Nanobody design against an alanine--tRNA ligase

The target was alanine--tRNA ligase from an Actinomycetes bacterium, possibly a single domain of it.

Target sequence: MKAKGRNRPEIPVVMFGTLIADGKVSAIATANEKAIELGVGANLMLQAALAFLDGRGGGKPDMAQGGGSNVNGVDDAIAAVKALIATKAAN

Starting nanobody, numbered sequentially: QVQLQESGGGLVQAGGSLRLSCAASGNTSGVLANGWYRQAPGKEREFVAGIVLDFTRSADSVKGRFTISRDNAKNTVYLQMNSLKPEDTAVYYCAAYSLDSGESYWGQGTQVTVSS

Predicted complex (target, then binder):
């Protein structure tokens, strides 16, 4: 039997999603432990998004959710989350 | 625990400019993002502009005319409004989004009135 020094290297994984229904947007973010260690938590992603959604919400570093009324802001919110991740990952 | 105070509103002629300021006080170290929203009489509040770190975006209706910026040393967010039109008449609200509290905070609003 071989002893593996790398059986499944932990990689940072995040998810950010939105749903538009009835003139409102819902948002959910998740982050695994490695992503949180790198400074990218779900609560961080959500708060960045809410600035563009006229939104409210919150949660913990592993999961956060919220919603807002500015459905036209979804593309901007996603772009803001991507920009935030890129900034945090470079550090 | 963040208090926001808007200033710089007023009456201005169409084509003019105003700069709105939003001074933050209290526990501001966790503020990640800021926004400006506006509400005209009889209308729903609408997004004007937002900022996260160096990323900024303005609503299509004001793109090219309004610019959001932030001075972290002064804990102040600005909205530079150029080429103002009567349809920009509204109460303008600033917002702050904080990681530390998980809360959003809003100012009391400042009136902008654009006349012909």
């Amino acid at each position: 039997m071989k002893a593996k020094g790398r059986n499944r290297p932990e990689i940072p994984v995040v998810m950010f999603g939105t749903l538009i229904a009835d003139g409102k947007v819902s948002a959910i973010a998740t982050a695994n432990e490695k992503a949180i260690e790198l400074g990218v938590g779900a609560n961080l992603m959500l708060q960045a998004a809410l600035a563009f959604l006229d939104g409210r919400g919150g949660g913990k570093p592993d999961m956060a959710q919220g919603g807002g009324s500015n459905v036209n802001g979804v593309d901007d919110a996603i772009a803001a989350v991507k920009a935030l991740i890129a900034t945090k990952a470079a550090n | 625990q963040v208090q926001l105070q808007e200033s710089g509103g007023g009456l201005v002629q169409a084509g003019g400019s105003l700069r709105l300021s939003c001074a933050a006080s209290g526990n501001t170290s966790g503020v990640l993002a800021n926004g400006w929203y506006r509400q005209a009489p009889g209308k729903e509040r609408e997004f004007v502009a937002g900022i996260v770190l160096d990323f900024t975006r303005s609503a299509d209706s004001v793109k090219g005319r309004f610019t959001i910026s932030r001075d972290n040393a002064k804990n102040t967010v600005y909205l530079q409004m150029n080429s103002l039109k009567p349809e920009d008449t509204a109460v303008y609200y600033c917002a702050a989004y904080s990681l530390d509290s998980g809360e959003s905070y809003w100012g009391q609003g400042t009136q902008v009135t654009v006349s012909s």

All structures and binding outcomes here were computed, and none was checked by experiment.

The first variant carried Val52Tyr in the nanobody's CDR2, where valine lay against target Ala48 and Phe52. It was predicted to impair binding severely. No reliable complex emerged, probably because the ring was too large for the space beside that target helix.

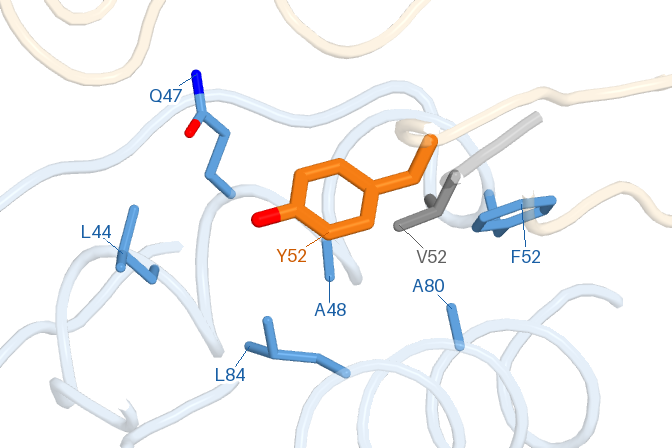
Val52Tyr near target Ala48 and Phe52, with the old side chain gray, the new one orange and target residues blue. Throughout, dashed lines are the polar contacts of just the one model drawn; some don't hold up in repeat predictions, and the text doesn't count them.

The next variant combined Ala33Gly in CDR1 with Tyr97Asp, Leu99Met and Ser104Thr in CDR3. Tyr97 had covered target Leu50 and Ala51, and Leu99 had met target Asn43, Leu44 and Gln47, while the other two were marginal. This was expected to be a far weaker binder, with no dependable placement. Putting a charge against a nonpolar patch was a plausible cause, though untested alone.

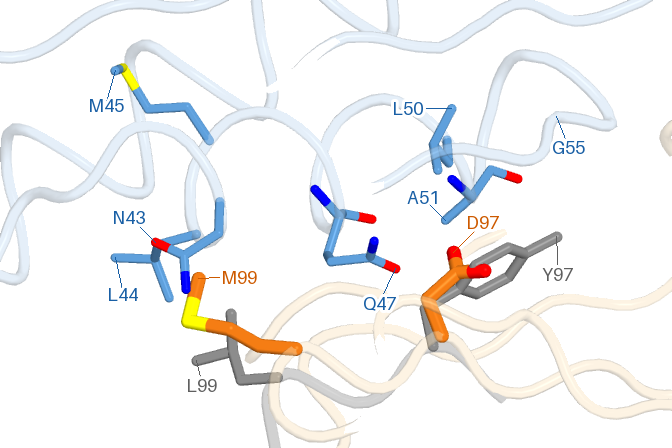
Leu99Met and Tyr97Asp overlaid on the earlier pose, near target Leu44, Leu50 and Ala51.

Gly50Leu added a side chain where CDR2 only grazed target Phe52. The mutation was predicted to impair binding greatly and left the docking uncertain. There may have been no room for leucine there.

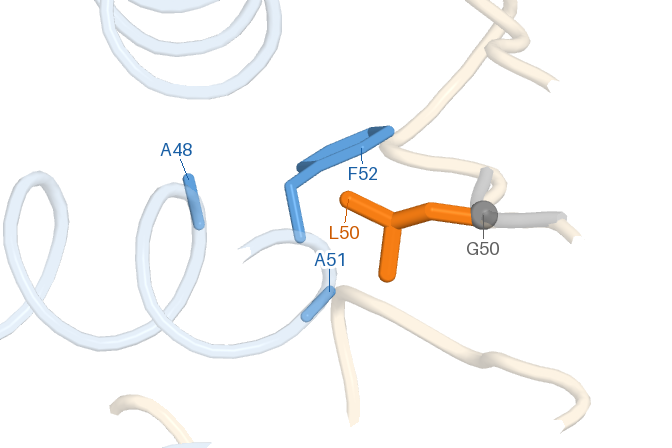
Gly50Leu overlaid on the earlier pose, near target Ala51 and Phe52.

Asn34Val changed a CDR1 residue in faint contact with target Ala51. A much weaker binder was expected, and no convincing complex formed. So slight a contact did not explain the loss.

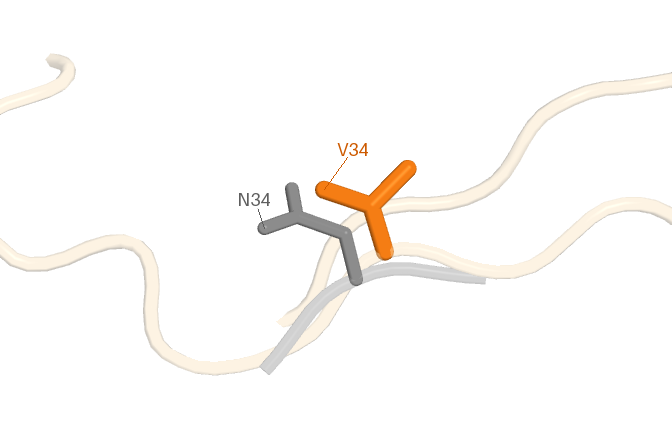
Asn34Val, with no target residue close enough to draw.

Leu32Ile, Gly50Ser, Leu99His and Gly102Leu came together. Nanobody Leu32 had rested on target Leu44, Gln47 and Ala48, next to the patch held by Leu99, and both glycines lay at the fringe of contact. The set was predicted to impair binding badly, with no settled pose. Crowding at either glycine or a more polar residue at 99 could have been responsible.

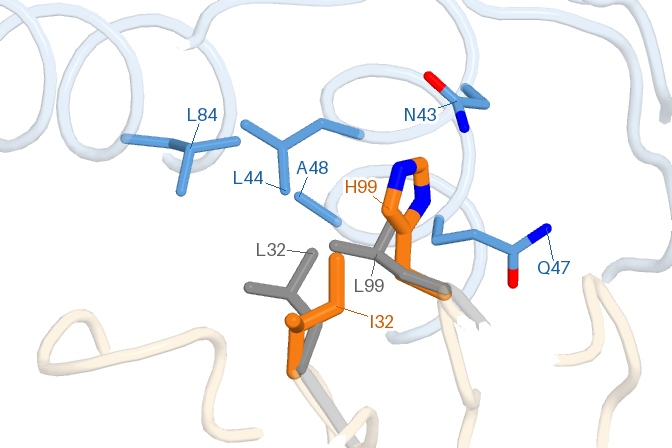
Leu99His and Leu32Ile overlaid on the earlier pose, near target Asn43, Leu44 and Gln47.

Val52Ala shortened the CDR2 side chain facing target Ala48 and Phe52. This was predicted to improve binding, and the variant became the parent sequence. Alanine kept only the Ala48 contact, but target Gln47 gained a hydrogen bond from the nanobody's Leu32 backbone and a contact with its Ala33. Given the tyrosine result, a small residue here probably let the loops settle closer to the helix.

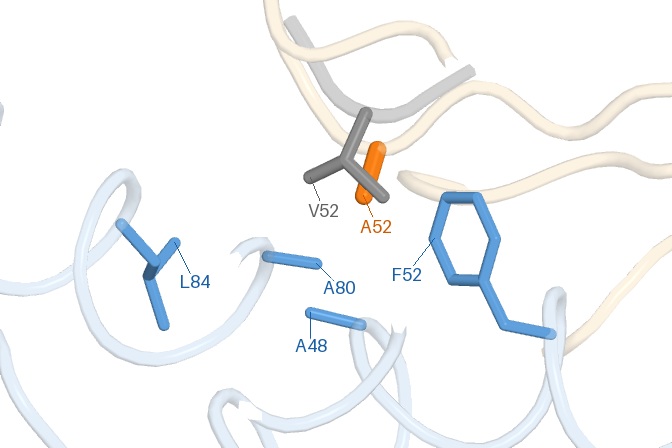
Val52Ala near target Ala48 and Phe52.

Another variant joined Leu32Phe, Asn34Asp, Ser98Thr and Ser104Tyr. Leu32 had engaged target Leu44 and Gln47, while the others only brushed the target. It was expected to bind far more weakly than the parent sequence and could not be placed reliably. A ring at 32 may have crowded the helix, but no mutation was isolated.

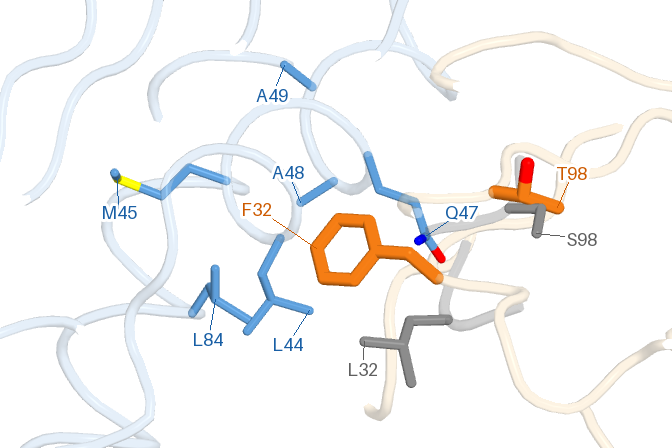
Leu32Phe and Ser98Thr overlaid on the earlier pose, near target Leu44, Gln47 and Ala48.

Tyr97Trp enlarged the CDR3 ring lying over target Leu50 and Ala51. The result was expected to be a stronger binder and became the parent sequence. Tryptophan kept both contacts and added a hydrogen bond to the backbone of target Gly55, so the indole likely served as both nonpolar cover and donor. Nanobody Leu32 regained contact with Ala48, while the recently acquired Gln47 interactions of Leu32 and Ala33 disappeared.

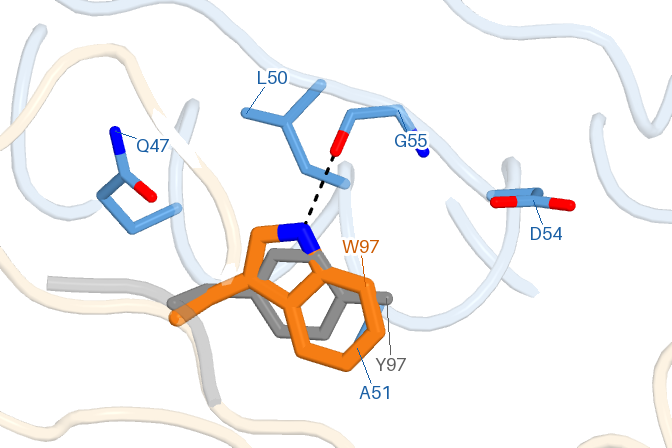
Tyr97Trp near target Leu50, Ala51 and Gly55.

Phe55Tyr added a hydroxyl to the CDR2 ring nestled among target Phe52, Ala79, Ala80 and Ala83. It was predicted to impair binding. Tyrosine retained all those contacts and even formed a hydrogen bond with target Asp76, so the contacts alone did not account for the decline. Partly burying a polar group may have cost more than the bond returned.

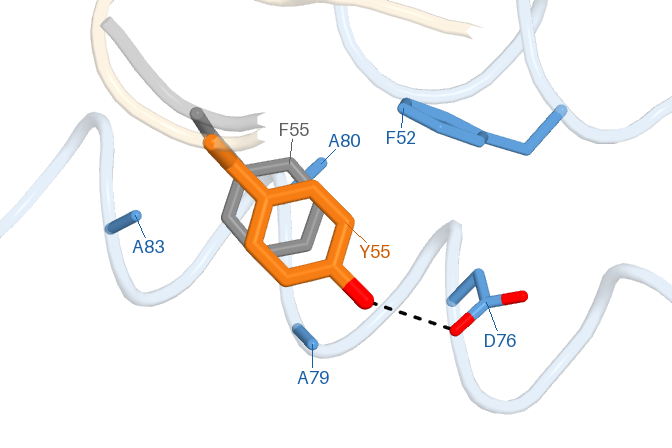
Phe55Tyr near target Phe52, Asp76 and Ala80.

Ala33Leu, Gly50Ala, Phe55Leu and Leu99Ala enlarged two small, lightly engaged residues and shrank two nonpolar ones. Phe55 had occupied the alanine-rich patch, and Leu99 had touched target Asn43 and Leu44. A far weaker binder was expected, with no trustworthy complex. Lost nonpolar contact and new crowding were both possible causes.

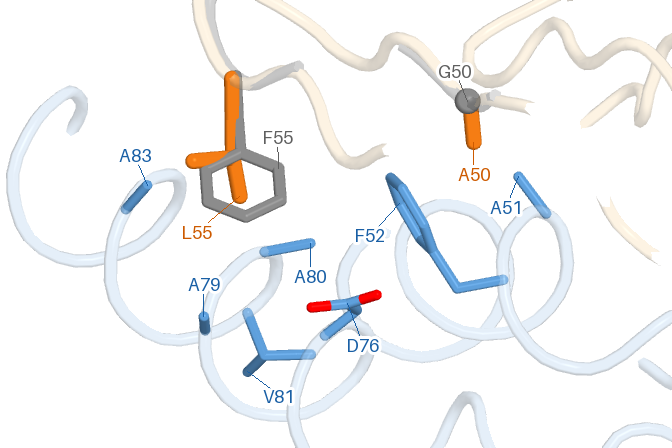
Phe55Leu and Gly50Ala overlaid on the earlier pose, near target Phe52, Ala79 and Ala80.

Leu32Ile, Gly50Ala, Phe55Asp and Glu103Ile followed. Besides the helix contacts at 32, 50 and 55, this set altered CDR3 Glu103, which had formed a salt bridge with target Arg56. Binding was predicted to be heavily impaired, and the pose was unresolved. Aspartate would suit the nonpolar patch near target Asp76 poorly, and isoleucine could not pair with arginine, but the effects were not separable.

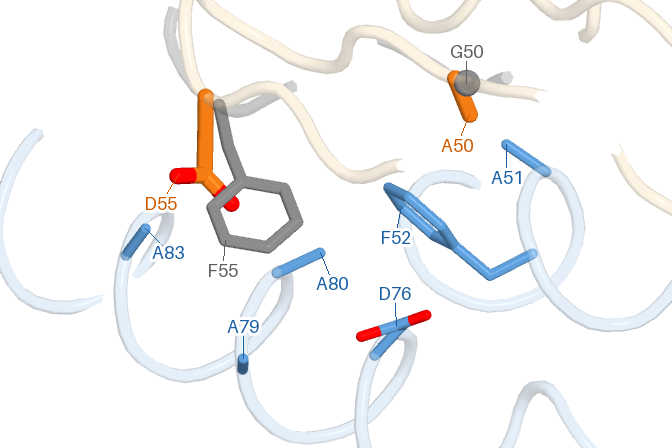
Phe55Asp and Gly50Ala near target Phe52, Asp76 and Ala80.

The next set was Leu32Ile, Ser98Thr, Leu99Ile and Gly102Gln. The two leucines had flanked target Leu44, Ser98 had skimmed Gln47, and Gly102 had shared a backbone hydrogen bond with target Gly57. The combination was predicted to improve binding and became the parent sequence. Both isoleucines preserved the leucine contacts, and the backbones of nanobody Thr98 and Ser101 now hydrogen-bonded to Gln47. Gln102 kept its backbone bond and also lay against target Gly57 and Gly58. CDR3 was probably better seated, though no single mutation could be credited.

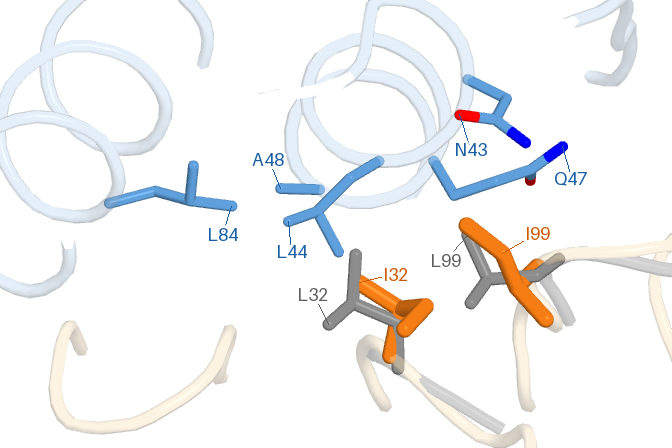
Leu32Ile and Leu99Ile near target Asn43, Leu44, Gln47 and Ala48.

Glu103Asp shortened the nanobody side chain that leaned on target Arg56 and paired with its charge. Predicted binding was essentially unchanged, and glutamate stayed. Aspartate lost the side-by-side contact but kept the salt bridge, suggesting that charge mattered more than length.

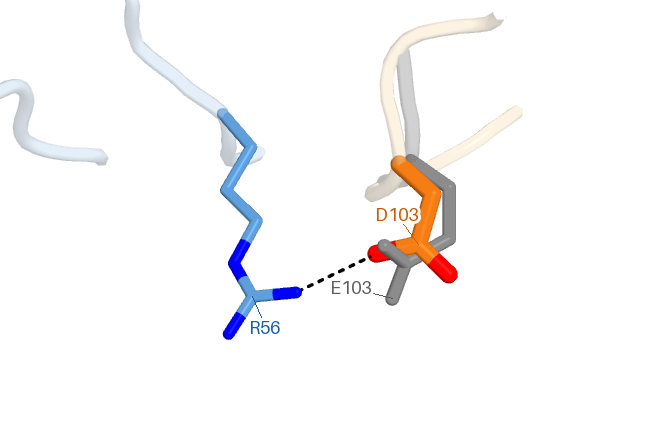
Glu103Asp beside target Arg56.

Ala33Thr, Gly50Asp, Arg57Lys and Ile99Val were tried together. Nanobody Arg57 had contacted target Asp76 and Ile99 had met Asn43 and Leu44, while positions 33 and 50 scarcely reached the helix. This variant was expected to be a much weaker binder and had no credible docking. A charge beside target Phe52 was one suspect, consistent with the poor showing of every variant that replaced Gly50.

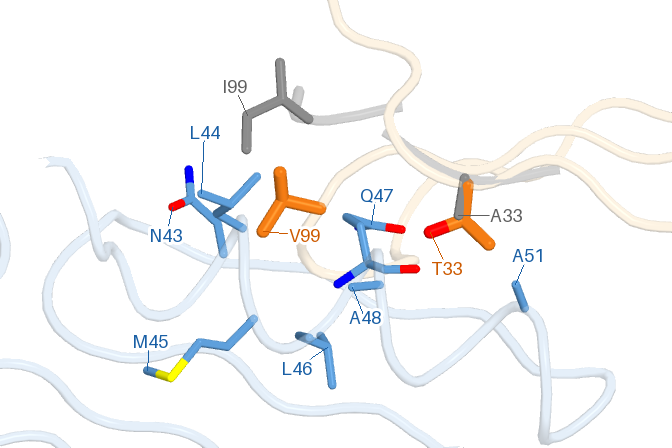
Ile99Val and Ala33Thr overlaid on the earlier pose, near target Leu44, Gln47 and Ala51.

Thr98Tyr changed a CDR3 residue whose backbone bonded to target Gln47. It was predicted to leave binding about the same and was not kept. The bond persisted and the ring made no new contact, so the side chain probably pointed away from the target.

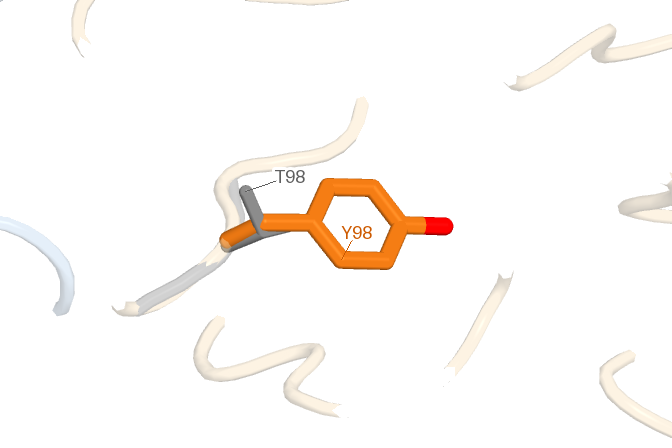
Thr98Tyr, with no target residue close enough to draw.

Ile99Leu restored the original nanobody residue against target Asn43 and Leu44. A comparable binder was expected, and isoleucine was retained. The contacts were identical, suggesting that the earlier four-mutation gain had owed little to Leu99Ile.

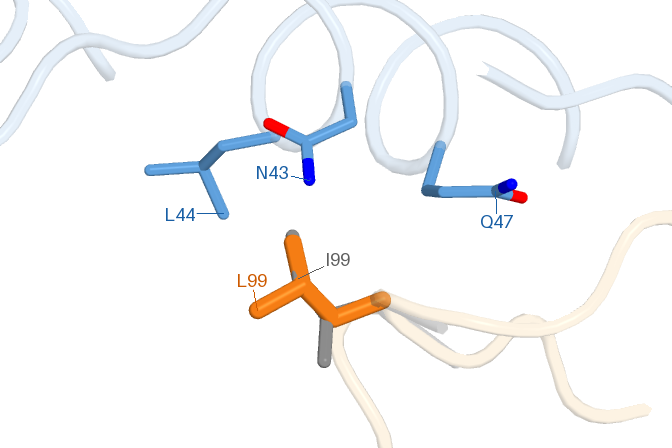
Ile99Leu near target Asn43, Leu44 and Gln47.

The best design carried Leu32Ile, Val52Ala, Tyr97Trp, Ser98Thr, Leu99Ile and Gly102Gln. It was expected to be a far stronger binder than the starting nanobody, with a confidently modelled interface.

Final sequence: QVQLQESGGGLVQAGGSLRLSCAASGNTSGVIANGWYRQAPGKEREFVAGIALDFTRSADSVKGRFTISRDNAKNTVYLQMNSLKPEDTAVYYCAAWTIDSQESYWGQGTQVTVSS

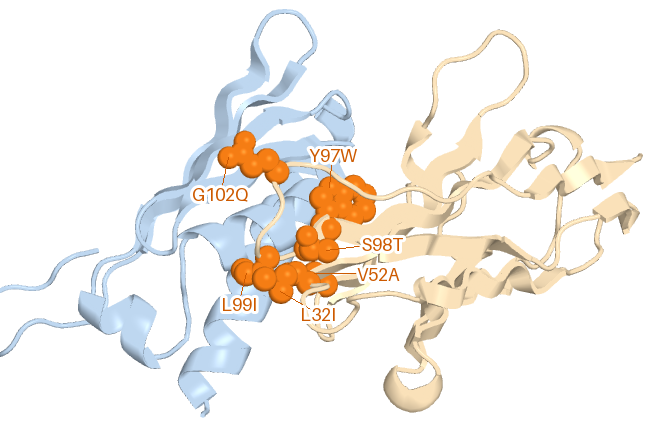
The final complex, with the target pale blue, the nanobody pale orange and side chains that differ from the start as orange spheres.

Overall, the predictions favored close nonpolar cover of the target's helices. That meant branched aliphatic residues at nanobody positions 32 and 99 around target Leu44, a small alanine at 52 against Ala48, phenylalanine at 55 among Phe52, Ala79, Ala80 and Ala83, and tryptophan at 97 over Leu50 and Ala51, bonding to Gly55.

The favored polar contacts were CDR3 backbone bonds to target Gln47 and Gly57 and an acidic residue at 103 for Arg56, while position 98 accepted threonine or tyrosine. Framework Tyr37 and Arg45 held target Asp54, framework Phe47 met target Phe52, and CDR2 Leu53 touched target Leu84, although none of these was varied. The predictions argued against bulk at nanobody position 52, a polar group at 55 and valine in place of Asn34. They also favored keeping Gly50, though only leucine was tested there alone.